Nanobody mutations against a Lentzea short chain dehydrogenase

The target was a short chain dehydrogenase from Lentzea.

Target sequence: MGRMASVLITSAATLDSLDVLVNHGGAAEETFEGALEGAARVLQAYLPLLERSAAPVVVNVSGPQDSPSAAAVNVVTVQYAKAFPRMRINAAEQNTGAVERMARIGPDGPTGGYFAE

Starting nanobody: QVQLVETGGGLVQPGGSLRLSCTASGFTFSLYAMNWVRQAPGKGLEWLSGIEGFRGKPYYADSVKGRFTISRDNAKNTLYLQMNSLQPDDTAVYFCAKKLLLFFDEDDFGGDIDYWGQGTQVTVSS

A model of the two together, with the target as the first chain:
Amino acid sequence: MGRMASVLITSAATLDSLDVLVNHGGAAEETFEGALEGAARVLQAYLPLLERSAAPVVVNVSGPQDSPSAAAVNVVTVQYAKAFPRMRINAAEQNTGAVERMARIGPDGPTGGYFAE
Amino acid sequence: QVQLVETGGGLVQPGGSLRLSCTASGFTFSLYAMNWVRQAPGKGLEWLSGIEGFRGKPYYADSVKGRFTISRDNAKNTLYLQMNSLQPDDTAVYFCAKKLLLFFDEDDFGGDIDYWGQGTQVTVSS
């Protein structure tokens, strides 16, 4: 992977482009609406940098499978993946190997999916 | 609390122009697709136009394409509708509307309207 950032809502970086975003904006949220806006806000803030990458990869980190966070993060993932088909945009369950694994996928990998293993 | 307030309606002669505004509060405006709908006397709601939050991509019903222009200013939480070449059958109450939709899907412009304002009256008459 080229340039990588793991972003919480409060973190900031000065970058010319971004190859990998690990987005925790919705991961700790206890409500559907909080998780949806948290994940979408972080992703939207970094889209200009991701669009400058030749092969952008986004991992939207969710809470546990049955949580409001997972439901909301999956909605954000599906909608943004459809809107930005050049990007790999996937959801991954927090505290699983899926987060790191999905951050390393190449441009031919899946998009719009949810991964928990 | 979600609040949408439409302004800018009024009386205009046929062929005239009006610019409607909608000020939004109670949600993160820049994330959501926003819409204009209208209700003519004795008729149901008609969807007119929508615009995406991030990409700014506009969408129009065939009935208004070429005459109306939707735009938004995310810094001001404001949605606009520029209406040109108005005709008497454009007379209606015009509403700003929010759906639970971040991006429009070309295969489905649908989704239930979550919130709408009180509306602003547009009357096109000689």
């Amino acid at each position: 992977m080229g340039r990588m950032a793991s972003v919480l809502i409060t973190s900031a970086a000065t970058l010319d482009s971004l190859d990998v975003l690990v987005n925790h904006g919705g991961a700790a949220e206890e409500t559907f609406e909080g998780a949806l806006e948290g994940a979408a806000r972080v992703l939207q803030a970094y889209l200009p940098l991701l669009e400058r990458s030749a092969a952008p990869v986004v991992v939207n980190v969710s809470g546990p499978q049955d949580s409001p966070s997972a439901a909301a993060v999956n909605v954000v993932t599906v909608q943004y993946a459809k809107a930005f088909p050049r990007m790999r945009i996937n959801a991954a369950e927090q505290n699983t190997g899926a987060v790191e694994r999905m951050a390393r996928i190449g441009p031919d990998g899946p998009t719009g999916g949810y991964f928990a293993e | 609390q979600v609040q949408l307030v439409e302004t800018g309606g009024g009386l205009v002669q046929p062929g005239g122009s009006l610019r409607l505004s909608c000020t939004a509060s109670g949600f993160t405006f820049s994330l959501y697709a926003m819409n204009w709908v209208r209700q003519a006397p004795g008729k149901g709601l008609e969807w007119l136009s929508g615009i995406e939050g991030f990409r700014g991509k506009p969408y129009y019903a065939d009935s208004v394409k070429g005459r109306f222009t939707i735009s938004r200013d995310n810094a001001k939480n404001t949605l606009y509708l520029q209406m040109n070449s108005l005709q008497p059958d454009d007379t209606a109450v015009y509403f700003c509307a929010k759906k639970l939709l971040l991006f429009f899907d070309e295969d489905d412009f649908g989704g239930d309207i979550d919130y709408w304002g009180q509306g602003t009256q547009v009357t096109v008459s000689s």

All structures and binding effects described here were computed, and none was measured.

Round 1 put tyrosine in place of Asp105 in the nanobody's CDR3 (numbering is sequential along each chain), and predicted affinity fell. Asp105 had formed a salt bridge with target Lys82, which an uncharged tyrosine cannot make. The variant could not be placed reliably on the target.

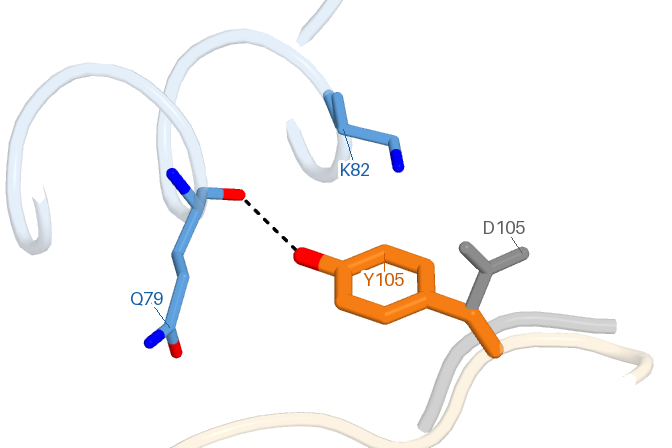
Tyrosine (new side chain, orange) in place of Asp105 (old side chain, gray), with target Gln79 and Lys82 (blue). In every panel, a dashed line is a polar contact in that particular model; the text counts only contacts that most of the models share.

Round 2 tried tryptophan in place of Phe54 and threonine in place of Pro58, both in CDR2. The pair was predicted to diminish binding. Phe54 had rested against target Gln44, Leu47 and Phe84, while Pro58 had no consistent contact. The new binding mode was uncertain, and neither mutation could be singled out.

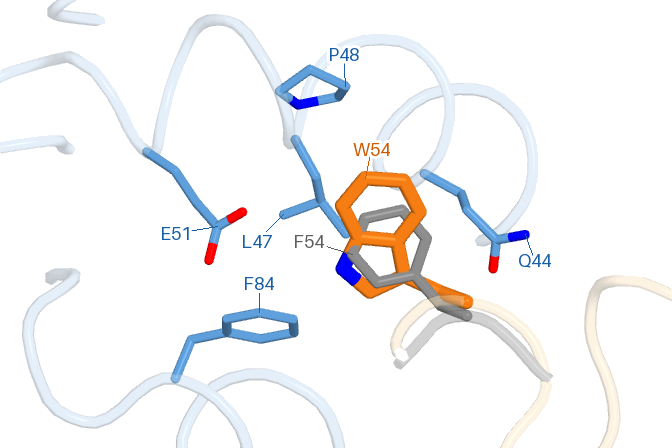
Tryptophan in place of Phe54, with target Gln44, Leu47, Pro48, Glu51 and Phe84.

In round 3, phenylalanine in place of Tyr32 (CDR1) and leucine in place of Arg55 (CDR2) were together expected to hurt. Tyr32 had hydrogen-bonded to target Glu37, and Arg55 to the backbone of target Ala83. Neither replacement side chain can make such bonds, and no dependable pose emerged.

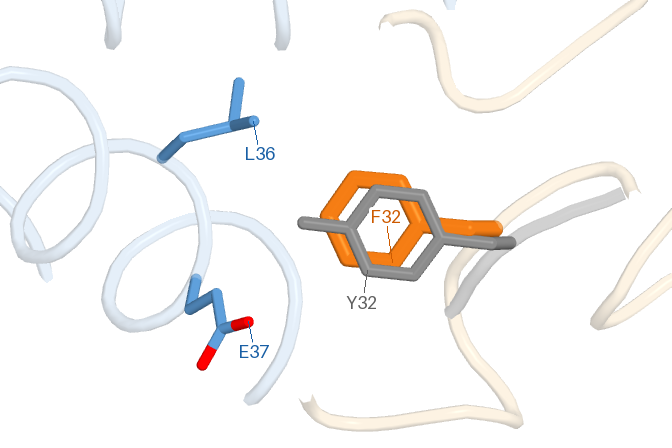
Phenylalanine in place of Tyr32, with target Leu36 and Glu37.

Round 4 combined aspartate in place of Leu31 (CDR1) with leucine in place of Asp105, and predicted affinity fell sharply. Leu31 had lain against target Glu37, Ala40 and Gln44. The variant's placement was unclear, but repulsion from Glu37 and loss of the salt bridge to target Lys82 were both plausible costs.

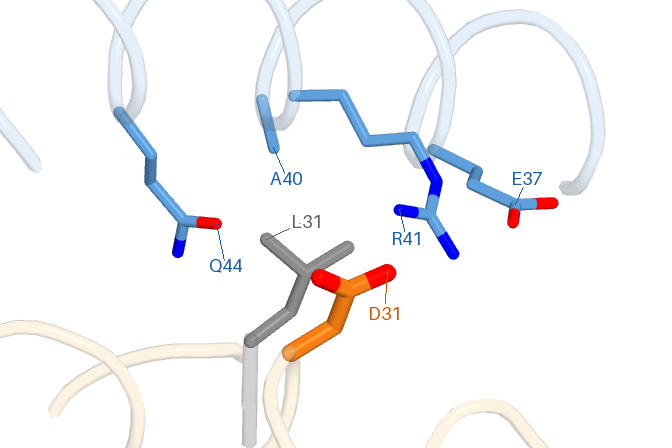
Aspartate in place of Leu31, with target Glu37, Ala40, Arg41 and Gln44.

With serine in place of Thr28 (CDR1) and isoleucine in place of Arg55, round 5 was far inferior by the score. Thr28 had hydrogen-bonded to target Glu37 and Arg41. Serine keeps a hydroxyl, whereas isoleucine cannot reproduce arginine's bond to target Ala83, but the modelled complex was too uncertain to show what survived.

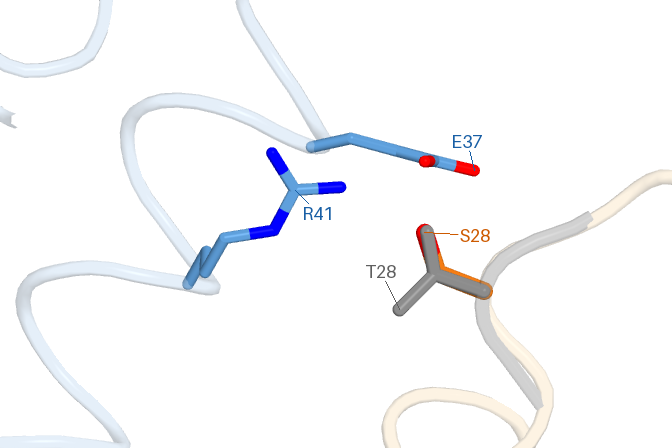
Serine in place of Thr28, overlaid on the earlier pose, with target Glu37 and Arg41.

Round 6 put aspartate in place of Lys99 in CDR3, and predicted affinity was essentially unchanged. Neither residue consistently touched the target, although nanobody Leu31 gained contact with target Arg41. The starting design remained the running best.

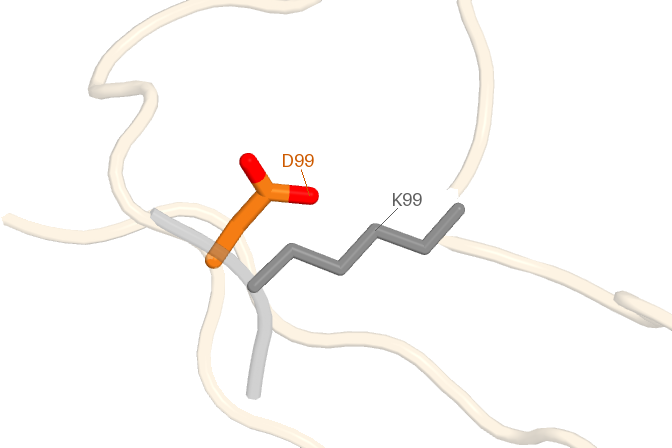
Aspartate in place of Lys99, with no target residue near enough to draw.

Round 7, with valine in place of Ser30 and glycine in place of Leu31 in CDR1, was predicted to be very harmful. Ser30 had bonded to target Gln44 through its backbone, which valine could in principle still do. Glycine has no side chain to replace leucine's packing, a possible cause, though no trustworthy pose was available to check.

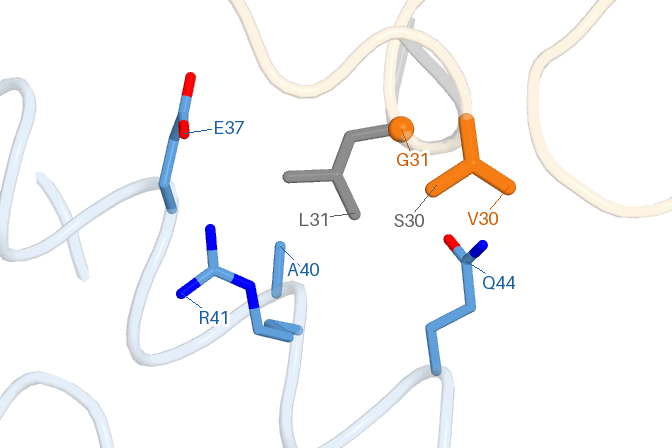
Valine in place of Ser30 and glycine in place of Leu31, overlaid on the earlier pose, with target Glu37, Ala40, Arg41 and Gln44.

Round 8 introduced glutamine in place of Thr28 and glutamate in place of Leu31. Predicted affinity fell steeply, and the binding geometry was unresolved. Both original residues had touched target Glu37, so a longer side chain at 28 and a negative charge at 31 may have suited that patch poorly.

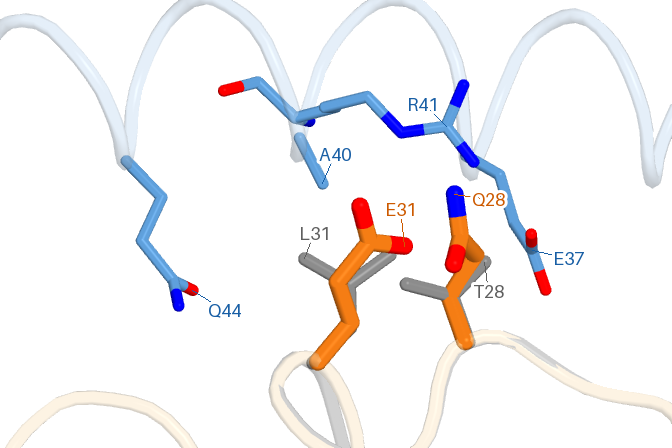
Glutamine in place of Thr28 and glutamate in place of Leu31, overlaid on the earlier pose, with target Glu37, Ala40, Arg41 and Gln44.

Round 9 tried phenylalanine in place of Leu102 and asparagine in place of Asp112, both in CDR3. The pair was predicted to boost binding greatly and became the running best. Leu102 had touched target Gln79 and Tyr80. Phe102 kept those contacts and the backbone hydrogen bond to Gln79, and also reached target Leu36, Ala40 and Val76, suggesting that the larger ring covered more nonpolar helical surface. Position 112 had no stable contact before or after, though its contribution was not isolated. In CDR1, Thr28 gained packing against target Glu37 and Leu31 against target Arg41, while Tyr32 lost its hydrogen bond to Glu37.

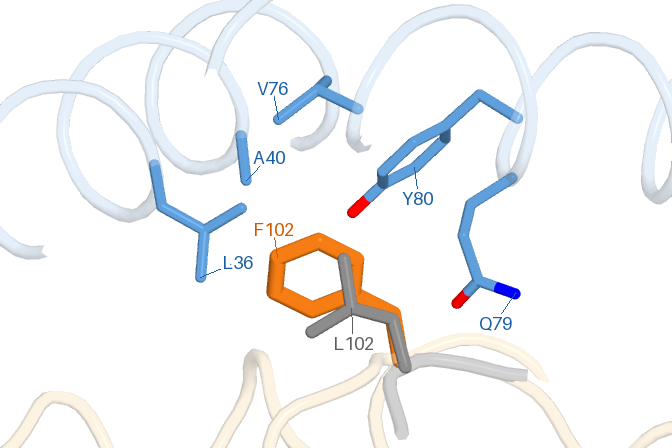
Phenylalanine in place of Leu102, with target Leu36, Ala40, Val76, Gln79 and Tyr80.

Round 10 repeated tryptophan in place of Phe54 and threonine in place of Pro58 on the new running best. This time the pair was predicted to be harmless, but it offered no gain and was not kept. Trp54 retained the phenylalanine's contacts with target Gln44, Leu47, Pro48 and Phe84 and added Glu51, while Thr58 made no lasting contact. The altered CDR3 may have made the design more tolerant than in round 2.

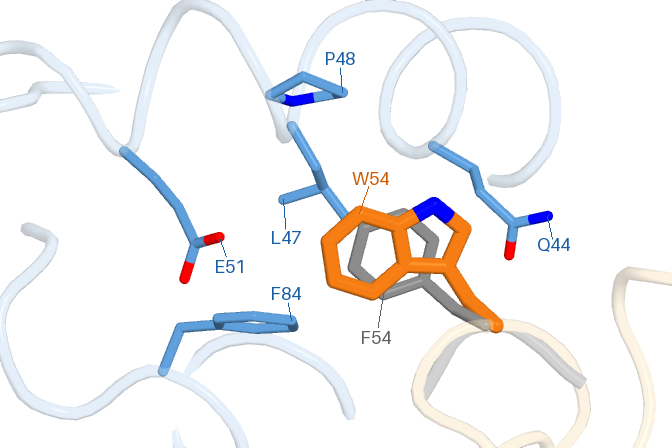
Tryptophan in place of Phe54, with target Gln44, Leu47, Pro48, Glu51 and Phe84.

Round 11 returned to aspartate in place of Lys99, and predicted affinity rose. Asp99 joined Phe102 and Asn112 in the running best. Position 99 still had no persistent partner on the target, so the contacts explained neither the gain nor the difference from round 6.

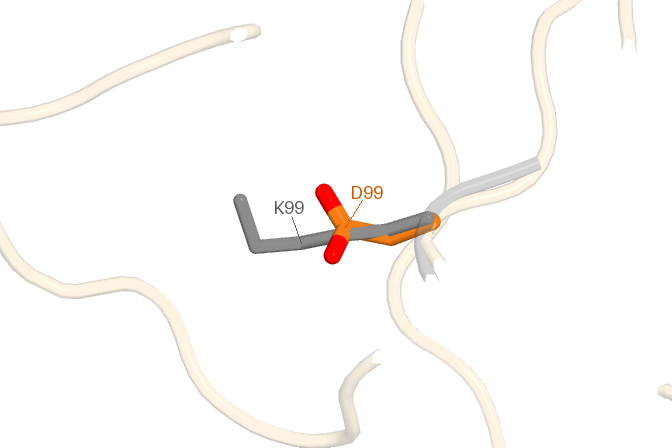
Aspartate in place of Lys99, with no target residue near enough to draw.

In round 12, glutamine in place of Phe102 was expected to hurt badly. The ring had spanned target Leu36, Ala40, Val76, Gln79 and Tyr80, and without it no convincing pose was found. A flexible polar amide was probably a poor match for this largely hydrophobic patch.

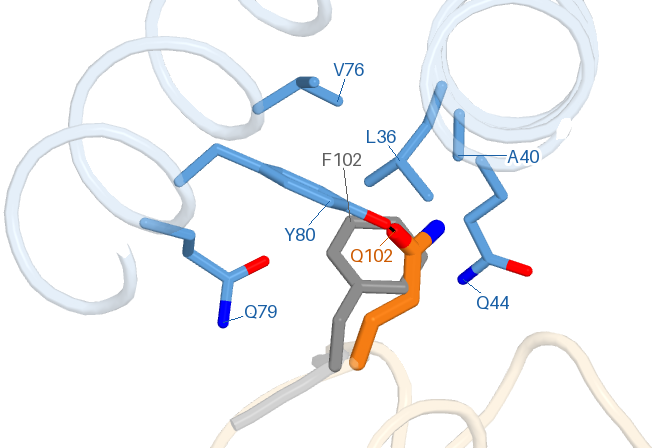
Glutamine in place of Phe102, with target Leu36, Ala40, Gln44, Val76, Gln79 and Tyr80.

Round 13 paired histidine in place of Phe54 with valine in place of Phe103 (CDR3) and was markedly inferior by the score. His54 touched only target Gln44, giving up Leu47, Pro48 and Phe84. Val103 held on to target Gln79, Tyr80 and Ala83 but also lost Phe84. Nanobody Arg55 lost its bond to Ala83, and the backbone bond to Gln44 moved from nanobody Ser30 to Leu31. Reduced hydrophobic cover around target Phe84 was a likely cost of the pair.

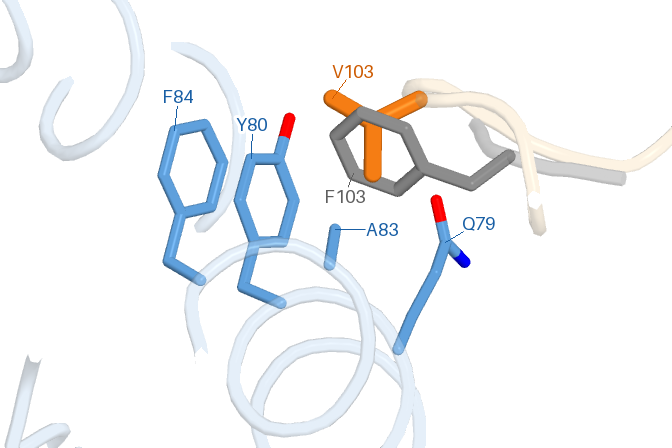
Valine in place of Phe103, with target Gln79, Tyr80, Ala83 and Phe84.

Round 14 put isoleucine in place of Leu31 and leucine in place of Phe102, and predicted affinity fell a long way. Ile31 kept target Glu37 and Ala40 but lost Arg41 and Gln44. Leu102 contacted only target Gln79, which nanobody Leu101 no longer touched. Both replacements were hydrophobic, so size and shape appeared to matter too.

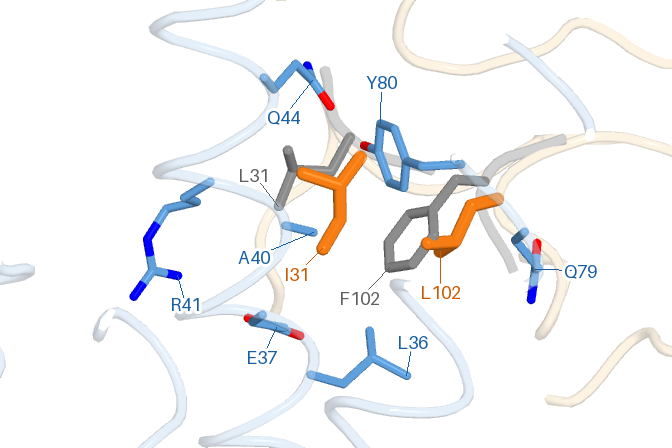
Isoleucine in place of Leu31 and leucine in place of Phe102, with target Leu36, Glu37, Ala40, Arg41, Gln44, Gln79 and Tyr80.

Valine in place of Thr28 and isoleucine in place of Leu101 (CDR3), tried in round 15, were predicted to be harmful. Thr28 had bonded to target Glu37 through both backbone and side chain, whereas valine, lacking the hydroxyl, merely leaned against it. Ile101 preserved the contact with target Gln79, but nanobody Phe103 lost its backbone bond there. Nanobody Phe102 also parted from target Val76, and Leu31 from target Arg41.

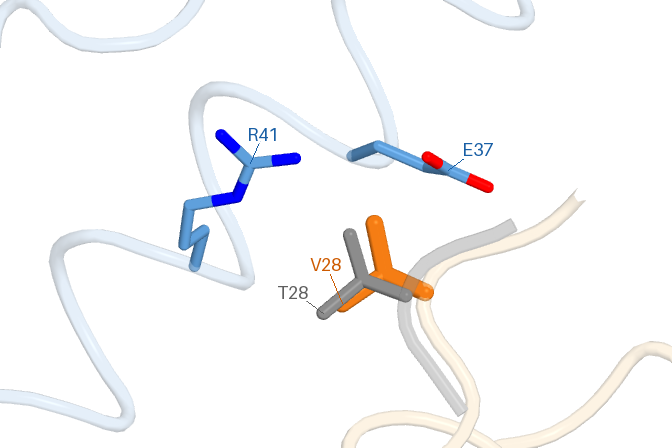
Valine in place of Thr28, with target Glu37 and Arg41.

Round 16 brought glutamine in place of Phe54 and valine in place of Arg55, which were predicted to diminish binding. Gln54 hydrogen-bonded to target Gln44 and Tyr80 but gave up Leu47, Pro48 and Phe84. Val55 still touched target Phe84 but lost Ala83, and nanobody Phe102 packed less extensively. The new hydrogen bonds apparently did not offset these losses.

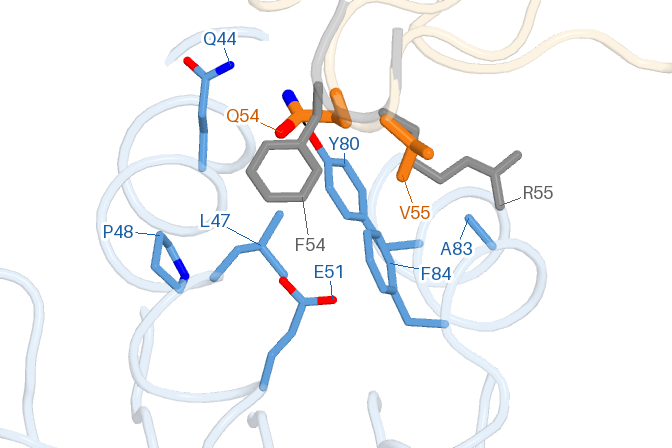
Glutamine in place of Phe54 and valine in place of Arg55, with target Gln44, Leu47, Pro48, Tyr80, Ala83 and Phe84.

Round 17 tested leucine in place of Thr28 and tyrosine in place of Leu101, and the pair was expected to hurt severely. Leu28 traded the hydrogen bonds to target Glu37 for packing against target Glu33, Leu36 and Glu37, while Tyr101 stayed against target Gln79. As in round 15, nanobody Phe102 lost Val76 and Phe103 lost its bond to Gln79. Either mutation could have been responsible.

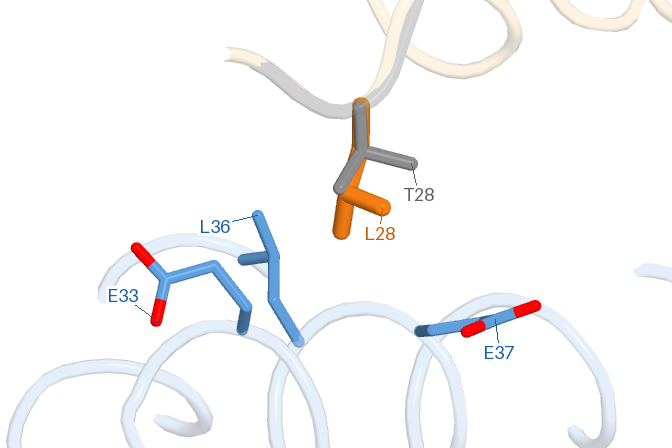
Leucine in place of Thr28, with the earlier nanobody overlaid on the new pose, beside target Glu33, Leu36 and Glu37.

The best design overall came from round 11, with aspartate in place of Lys99, phenylalanine in place of Leu102 and asparagine in place of Asp112. It was far superior to the start by the score, and its interface was modelled with moderate confidence.

Final nanobody: QVQLVETGGGLVQPGGSLRLSCTASGFTFSLYAMNWVRQAPGKGLEWLSGIEGFRGKPYYADSVKGRFTISRDNAKNTLYLQMNSLQPDDTAVYFCAKDLLFFFDEDDFGGNIDYWGQGTQVTVSS

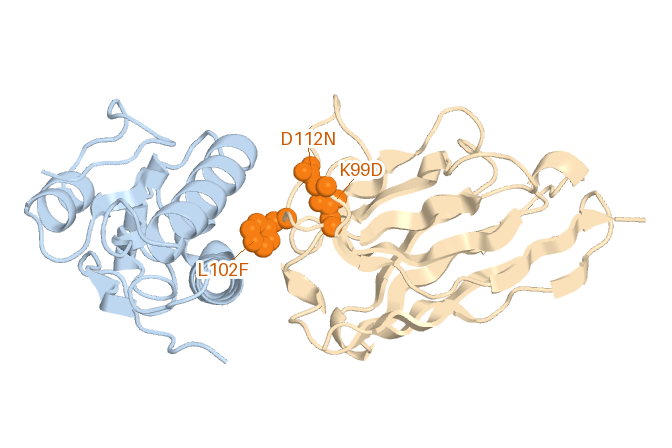
The final complex, with the target pale blue, the nanobody pale orange and the mutated side chains as orange spheres.

Against this target, the predictions favored aromatic packing on the helices, supported by hydrogen bonds. The clearest preference was phenylalanine at nanobody position 102, reaching target Leu36, Ala40, Val76 and Tyr80, with the backbones of 102 and 103 bonded to target Gln79. Mostly on the evidence of paired mutations, they also favored phenylalanine at 103 and a large aromatic ring at 54 around target Phe84, leucine at 31 against target Ala40 and Gln44, threonine at 28 bonded to target Glu37, and arginine at 55 bonded to the backbone of target Ala83. Aspartate at 99 was expected to help only once Phe102 and Asn112 were present. The predictions argued against smaller or polar replacements for those rings, acidic residues or glycine at 31, and aliphatic side chains at the hydrogen-bonding positions 28 and 55.